# Side-chain changes in a minibinder against a Thermus C39 peptidase

A tryptophan at the end of a helix was the most distinctive residue of this site on the Thermus bacteriocin-processing peptidase C39, the target of an 81-residue minibinder. Every structure, gain, loss and tie described here was computed rather than measured.

Target sequence, possibly one domain of the protein: MATLLTYYYDDPATESEVLEVAVRETEASGKDPREGLTALSLKRYLEGRGYEVRAYRVNLEQLADYFRWGGLPVIGHVTKPQLHFLVIAGLVDPPGGGPAQVLLADSSWGRRIVPIEALVTEKGFSGVILLALPRSAAQMGRVRANQEAELSWALSRLRRLEALGGRWP

Starting binder: RSFFEFLLEIFKSFKGKSNASKEDYNVLEEFKSLMQRVVEEGLSDEEIKEALKDMRKRMKDKNLYRWAKSIFSVFRFEIRN

Folding the sequences together gives this model.
């Protein structure tokens, strides 16, 4: 959550700040926060920061379609190794072919590029995503610029791995 | 419906800026019209791509185009899901 706001949305937040508010929202809903944060509590957190937020349940085909049409970074709900949320920043189609790759970001381990199928098989993606609309045209422009920079980095990394005969999952 | 109206309000708020050309504002109006046609006429993906291609060629402010396309893409996703 804080990675999305701080890095992509240029709206600084800390993991402690996000956690503190989301725990209060989870307790207010009658759930035990020790079992993890809910999509609803994070949605309410983002709404409190002034964002219009939509939650969706998607399969991998719909997620790929979203990004291929120019979709913004989203928060994804995953179950492995534990229930948590990470950023699904975008999708790249490798130049040499093969399965589409998604760029993931998490404050715990940074950035990774994985085949889109691994989002389910390795991360336990539940299908739940949260989309926060940027609050202004200026913020939208910054979000897109940051996303495009990260996707360019991801594509360059994939090209280097391909040139070196790297393994592909 | 209220999400669609919200997206249109974002388009309208941007039109209040004076740093874009008259032609760029005309293309923004065409984005709004395209959104309405998708709802009313059920345009195919191919028809939408051709319209977006034309708008891209005509729009001089590339960042404005990317912004408008991103809003349109969210709108398309909302309609289909």
């Amino acid at each position: 959550m804080a990675t999305l706001l701080t890095y992509y949305y240029d709206d600084p937040a800390t993991e402690s700040e996000v956690l503190e508010v989301a725990v209060r929202e989870t307790e207010a809903s009658g759930k035990d926060p020790r079992e993890g944060l809910t999509a609803l509590s994070l949605k309410r957190y983002l709404e409190g920061r002034g964002y219009e937020v939509r939650a969706y349940r998607v399969n991998l085909e719909q997620l790929a379609d979203y990004f291929r049409w120019g979709g913004l970074p989203v928060i994804g709900h995953v179950t492995k190794p534990q229930l948590h949320f990470l950023v699904i920043a975008g999708l790249v189609d490798p130049p040499g072919g093969g399965p589409a790759q998604v760029l993931l970001a998490d404050s715990s381990w940074g950035r990774r590029i994985v085949p889109i199928e691994a989002l389910v098989t390795e991360k336990g993606f539940s299908g739940v995503i949260l989309l926060a609309l940027p609050r202004s045209a200026a913020q939208m422009g910054r979000v897109r610029a940051n996303q495009e920079a990260e996707l360019s980095w991801a594509l360059s990394r994939l090209r280097r791995l391909e040139a070196l005969g790297g393994r592909w999952p | 419906r209220s999400f669609f109206e919200f997206l249109l309000e974002i388009f309208k708020s941007f039109k209040g800026k004076s740093n874009a050309s008259k032609e760029d504002y005309n293309v923004l109006e065409e984005f709004k019209s395209l959104m309405q046609r998708v709802v009313e006429e059920g345009l195919s993906d191919e028809e939408i791509k051709e319209a977006l291609k034309d708008m891209r060629k005509r729009m001089k402010d590339k960042n404005l185009y990317r912004w408008a396309k991103s809003i349109f893409s969210v709108f398309r996703f909302e309609i289909r899901n």

In the starting model, that tryptophan, target W69, lay against D45, I48, K49 and L52 of binder helix 3 and R76 of helix 4. Binder R76 also formed a salt bridge with target D65, while binder F77 sat among target Y56, V58 and Y66. Helix 1 of the binder placed F3 and F6 on target L133, and F14 on target A137.

## K17L

With K17L installed, the mutant was predicted to be an inferior binder. Binder K17, in helix 1, had made no steady contact with the target, and the leucine mutant could not be placed reliably, so the contacts offered no explanation. The starting design remained the current lead.

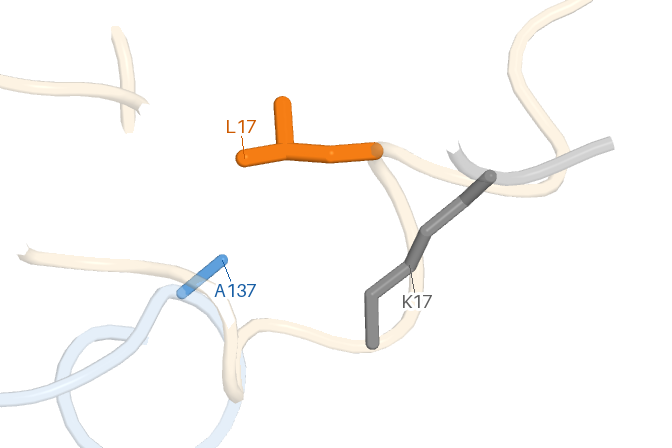
K17L laid onto the earlier pose near target A137, with the old side chain gray, the new one orange and the target blue. Each close-up shows one of several predicted models, with close polar atoms joined by dashes; a bond that most other predictions lack is treated as absent in the text.

## K69E

For K69E, predicted binding deteriorated relative to the current lead. Binder K69, in helix 4, had only grazed target W69, and the mutant had no dependable pose. Reversing the charge may have been unfavorable near this surface, but no new contacts were available to support that idea. The lysine stayed.

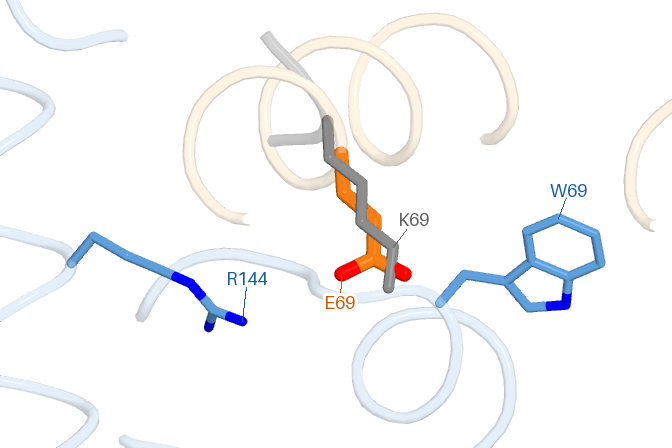
Binder K69E with target W69 and R144.

## S73A

When S73A was made, modelled binding improved. The helix 4 serine had hydrogen-bonded to the backbone of target W69, whereas alanine rested against target W69 and G70. Binder S70 left target M140 and gained a hydrogen bond to the G70 backbone, while binder V74 and F77 reached target L72 and I129, respectively. A small nonpolar side chain probably let the helix settle more snugly. This mutant became the current lead.

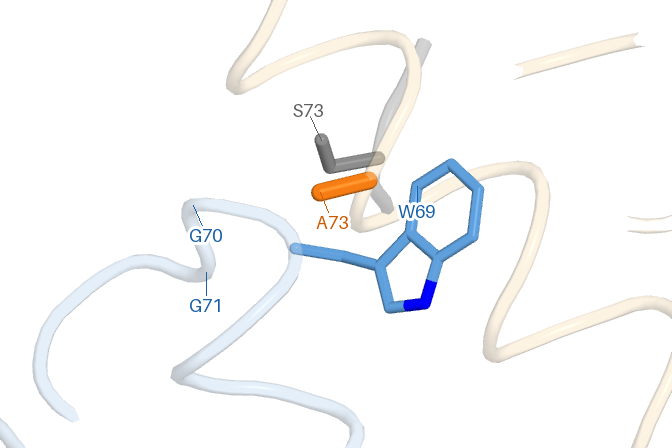
Binder S73A with target W69, G70 and G71.

## R1K

As for R1K, the mutant was expected to bind much like the current lead. Neither side chain made steady contact with the target from the binder's N-terminal loop, and both carried a positive charge. The change was not kept.

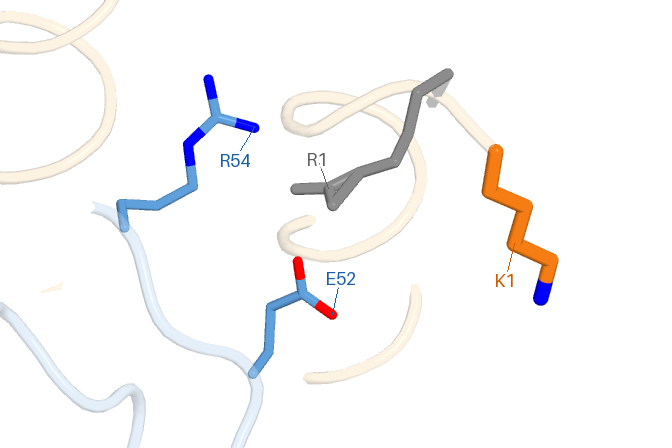
Binder R1K with target E52 and R54.

## F14S

Binding was evaluated for F14S, which hurt it in the prediction. The helix 1 phenylalanine had covered target A137, and serine found no lasting partner. An alanine on the target offers only a shallow nonpolar surface, which probably took a large side chain to reach. Binder F14 was retained.

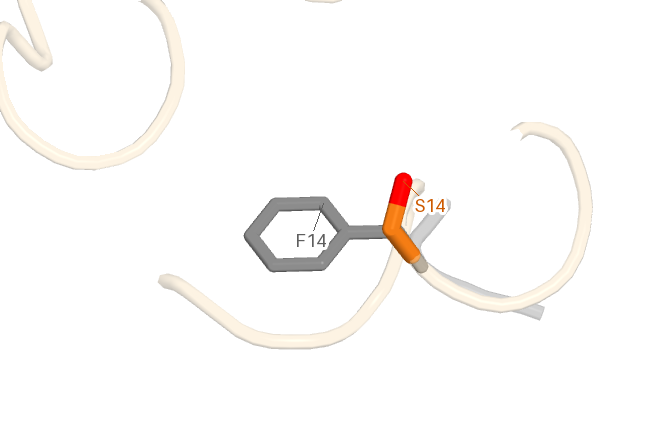
Binder F14S, with the old binder laid onto the new pose and no target residue close enough to draw.

## F14N/L52T/A73D

In the model, F14N/L52T/A73D rendered the binder less sticky toward the target, and the pose changed. Binder N14 traded contact with target A137 for a hydrogen bond to R144. Binder T52 lost target W69, and D73 lost both W69 and G70. Replacing nonpolar contacts with polar groups was a plausible cause, though no single change could be blamed. The current lead stood.

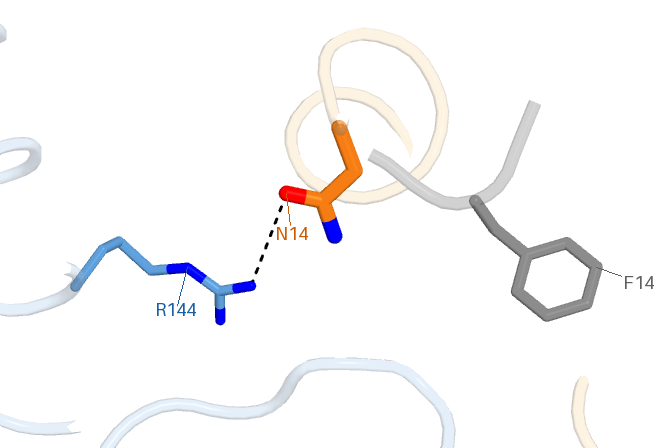
Binder F14N with target R144, the old binder laid onto the new pose.

## S13G

With S13G installed, the mutant was computed to be a superior binder. Serine and glycine alike only brushed target A137, but elsewhere in helix 1, binder L7 gained contact with target L133. Removing the side chain may have allowed a small adjustment of the helix, although the contacts at position 13 itself explained nothing. S13G joined S73A in the current lead.

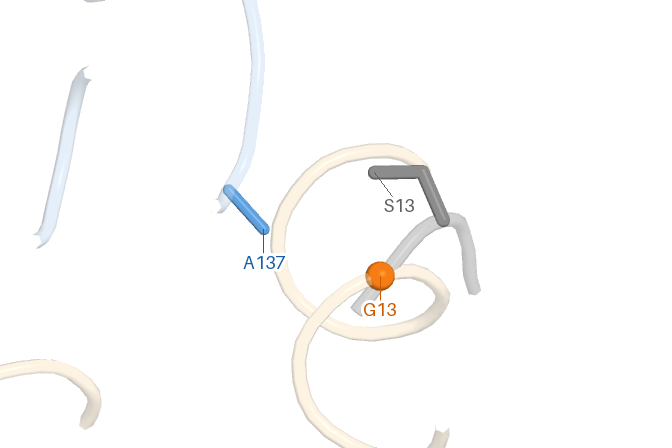
Binder S13G with target A137.

## I48T/L52K/R76G

For I48T/L52K/R76G, predicted binding deteriorated sharply. All three original binder residues had pressed against target W69, and R76 had also paired with target D65. The mutant could not be positioned with confidence. Stripping the tryptophan's nonpolar surroundings, removing the salt bridge and loosening helix 4 with glycine could each have contributed. None of these changes was kept.

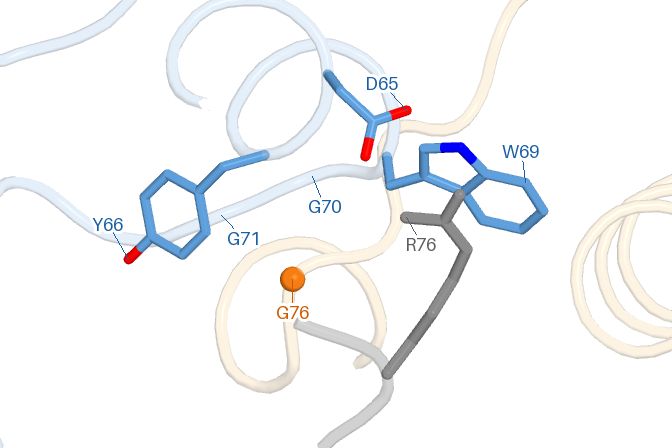
Binder R76G laid onto the earlier pose, with target D65, Y66, W69, G70 and G71.

## A73I

When A73I was made, modelled binding was badly compromised. Isoleucine touched target W69 and G70 as alanine had, and binder S70 regained target M140. However, binder L7, F14 and W67 lost target L133, M140 and G141, respectively. The bulky, branched side chain probably acted as a wedge where helix 4 ran close to the target backbone. Alanine stayed.

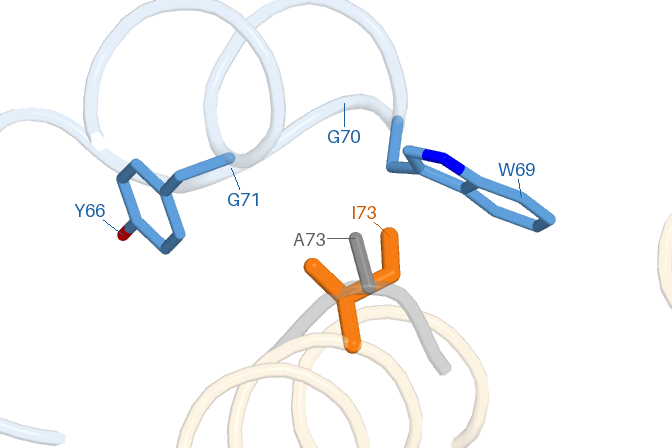
Binder A73I with target Y66, W69, G70 and G71.

## K17L/N63K/V74I

As for K17L/N63K/V74I, the mutant was predicted to bind more tightly. Binder L17 now lay on target A137 and A138, while position 63 in helix 4 remained without steady contact. Binder I74 kept the valine's contacts with target L72 and L131 and added L133. Elsewhere, binder R66 reached target E148, and F77 lost target I129.

Fuller coverage of nonpolar surface was a likely reason, but the credit could not be assigned. K17L alone had lowered predicted binding in the starting design, so either its effect depended on context or its companions outweighed it. All three changes entered the current lead.

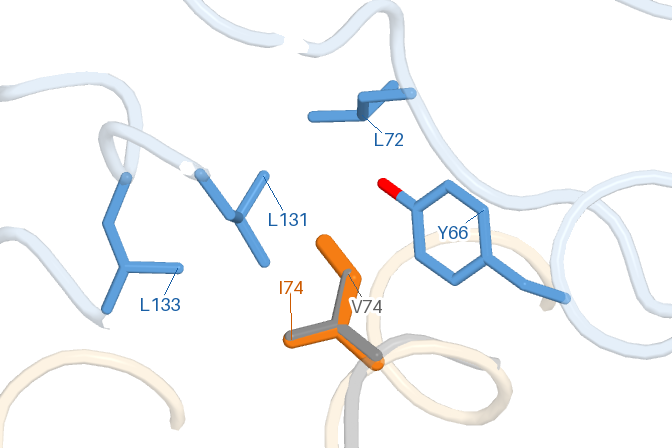
Binder V74I with target Y66, L72, L131 and L133.

## F6L

Binding was evaluated for F6L, which neither helped nor hurt appreciably in the prediction. Leucine preserved this helix 1 position's contacts with target E52 and L133, and binder F3 also reached E52. An aromatic ring seemed unnecessary here, but the current lead kept F6.

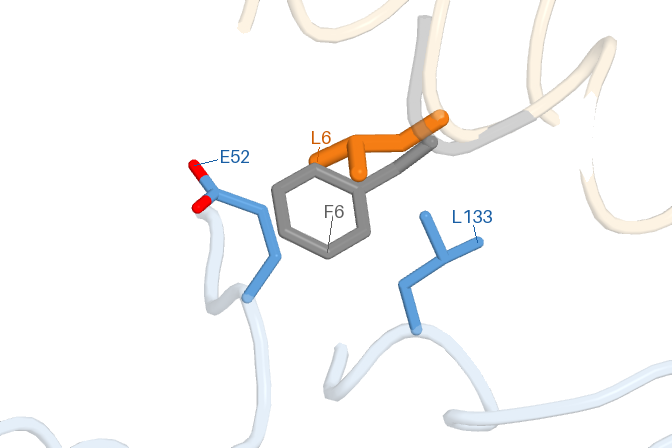
Binder F6L with target E52 and L133.

## I71V/F77L/E78Q

In the model, I71V/F77L/E78Q left the binder less sticky. Of these helix 4 residues, V71 still touched target M140, while L77 held target Y56 and Y66 but lost V58 and Q62. Binder Q78 kept the hydrogen bond to target Y56 and leaned on that residue, but gave up the salt bridge to R54. New contacts with target W69 and D65 came alongside losses along binder helix 1. Either the missing ring or the missing charge could have mattered, and the mutant was set aside.

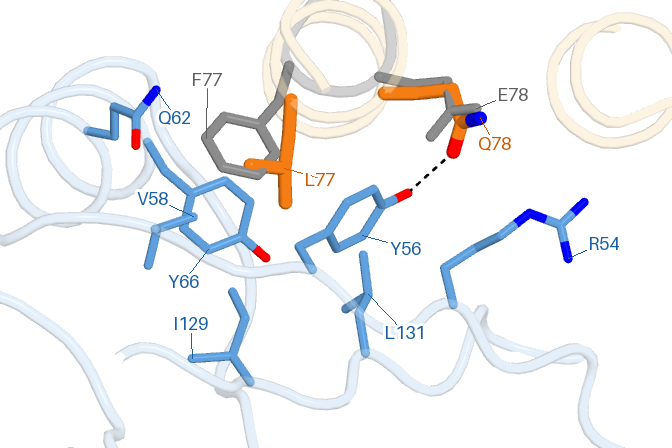
Binder F77L/E78Q with target R54, Y56, V58, Q62, Y66, I129 and L131.

## F77L

With F77L installed alone, the mutant was predicted to be an inferior binder. Leucine again lost target V58 and Q62. Binder K69 and F72 came to rest against target W69, while binder I10, D45 and R66 each lost packing. Leucine was apparently too small to fill the space by the target tyrosines, and it could not reproduce their ring-to-ring contacts with phenylalanine. Binder F77 stayed.

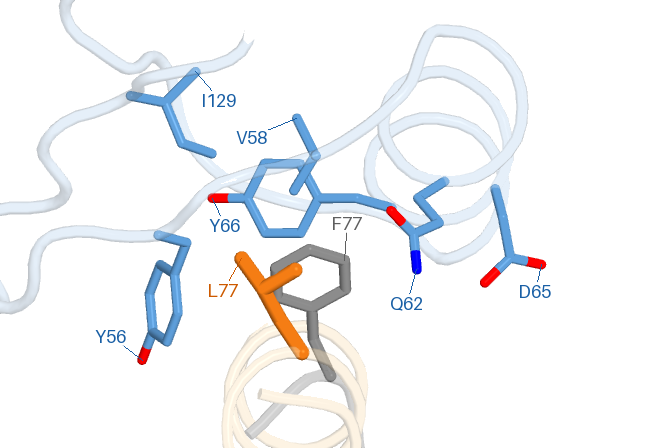
Binder F77L with target Y56, V58, Q62, D65, Y66 and I129.

## F3Q/D45M/K49F

For F3Q/D45M/K49F, computed binding fell far below that of the current lead. Binder Q3 kept target R54 but lost L133. In helix 3, M45 stayed on target W69 and removed a negative charge near target D65, while F49 only skimmed the tryptophan that lysine had lain against. Packing around W69 shifted, and binder K69 and N81 lost their hydrogen bonds to the target. Any relief of charge repulsion was apparently outweighed, and the changes were dropped.

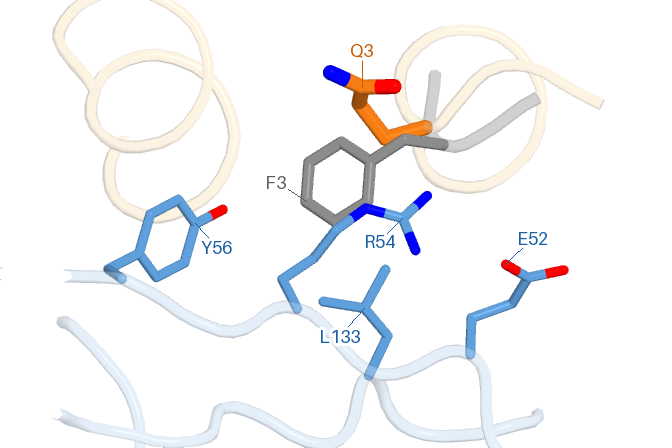
Binder F3Q with target E52, R54, Y56 and L133.

## F3I/S70N/F77M

When F3I/S70N/F77M was made, predicted binding was severely compromised. Binder I3 kept target R54 and L133, N70 kept the serine's hydrogen bonds and leaned on target R144, and M77 lost only target Q62. These modest local differences did not explain so large a drop. Binder F6, L7 and I10 each lost a contact, suggesting that helix 1 sat less well. The current lead was unchanged.

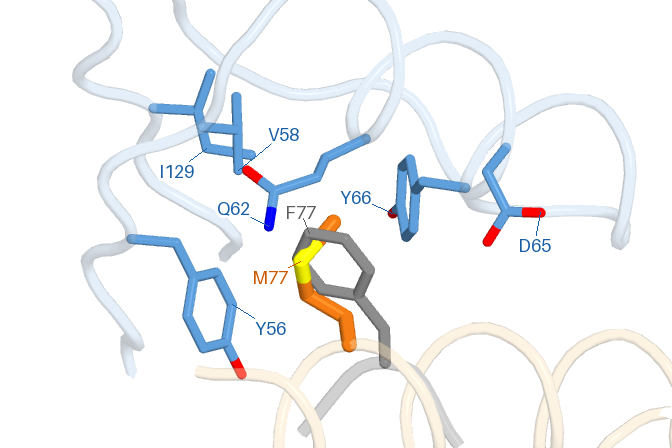
Binder F77M with target Y56, V58, Q62, D65, Y66 and I129.

## W67T

As for W67T, the mutant was expected to bind more loosely. The binder's helix 4 tryptophan had spanned target G141 and R144, whereas threonine touched M140 and G141. Binder S70 gained target L72, but binder L7, F14 and L17 lost target L133, M140 and A137, respectively. The large ring may have both covered the target helix and supported binder helix 1. It was retained.

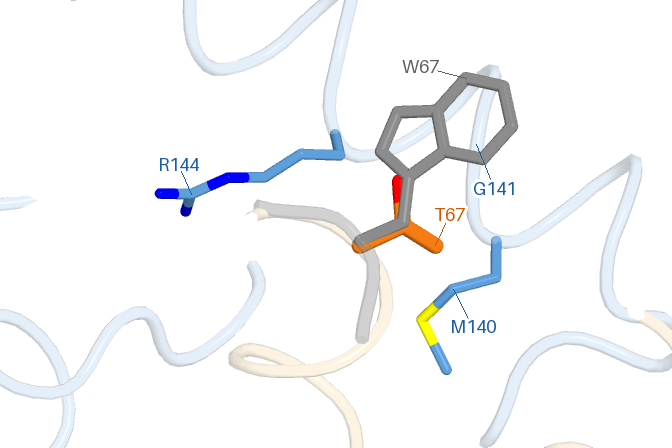
Binder W67T with target M140, G141 and R144.

## I79L

Binding was evaluated for I79L, which left the prediction about the same. Neither residue made steady contact with the target from this helix 4 position, and the two are alike in size and hydrophobicity. The change was not carried forward.

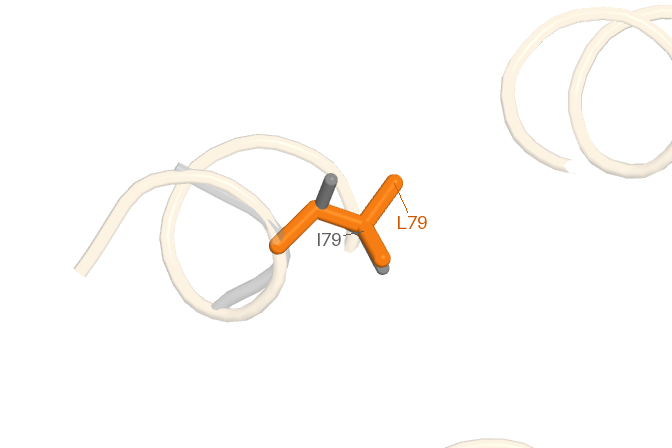
Binder I79L, with no target residue close enough to draw.

## S13G/K17L/N63K/S73A/V74I

The best design overall carried S13G/K17L/N63K/S73A/V74I. It was predicted to bind far better than the starting design, and its interface was modelled with confidence.

Final binder: RSFFEFLLEIFKGFKGLSNASKEDYNVLEEFKSLMQRVVEEGLSDEEIKEALKDMRKRMKDKKLYRWAKSIFAIFRFEIRN

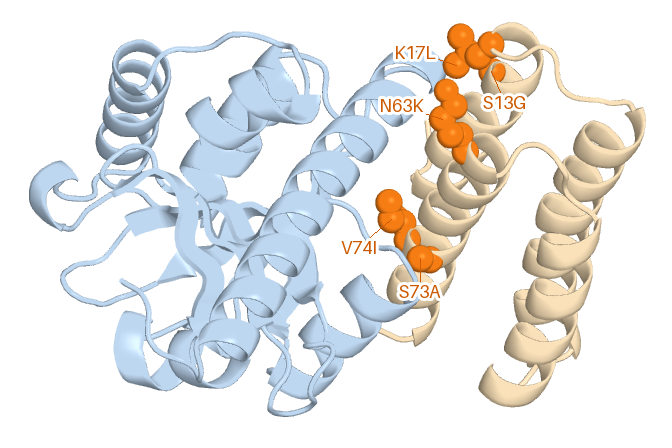
The whole final complex, with the target pale blue, the binder pale orange and side chains that differ from the start as orange spheres.

The predictions favored enclosing target W69 with binder I48, L52 and the long side chains of K49 and R76, with R76 also pairing with target D65, although these positions were changed only in combinations. Single changes gave firmer support to a small nonpolar alanine at binder position 73, phenylalanine at 77 beside the target tyrosines, and large rings at 14 and 67 over the target helix running through A137 to R144. Glycine was preferred to serine at binder position 13.

The favored design also covered target L133 with binder F3, F6, L7 and I74, and kept polar links from binder S70 to target G70 and R144 and from binder E78 to target R54 and Y56. Conservative changes at binder positions 1, 6 and 79 made little difference. The predictions disfavored bulk at binder position 73, glutamate at 69, leucine at 77, and small or polar replacements for the nonpolar residues lying over target W69 and the A137 helix.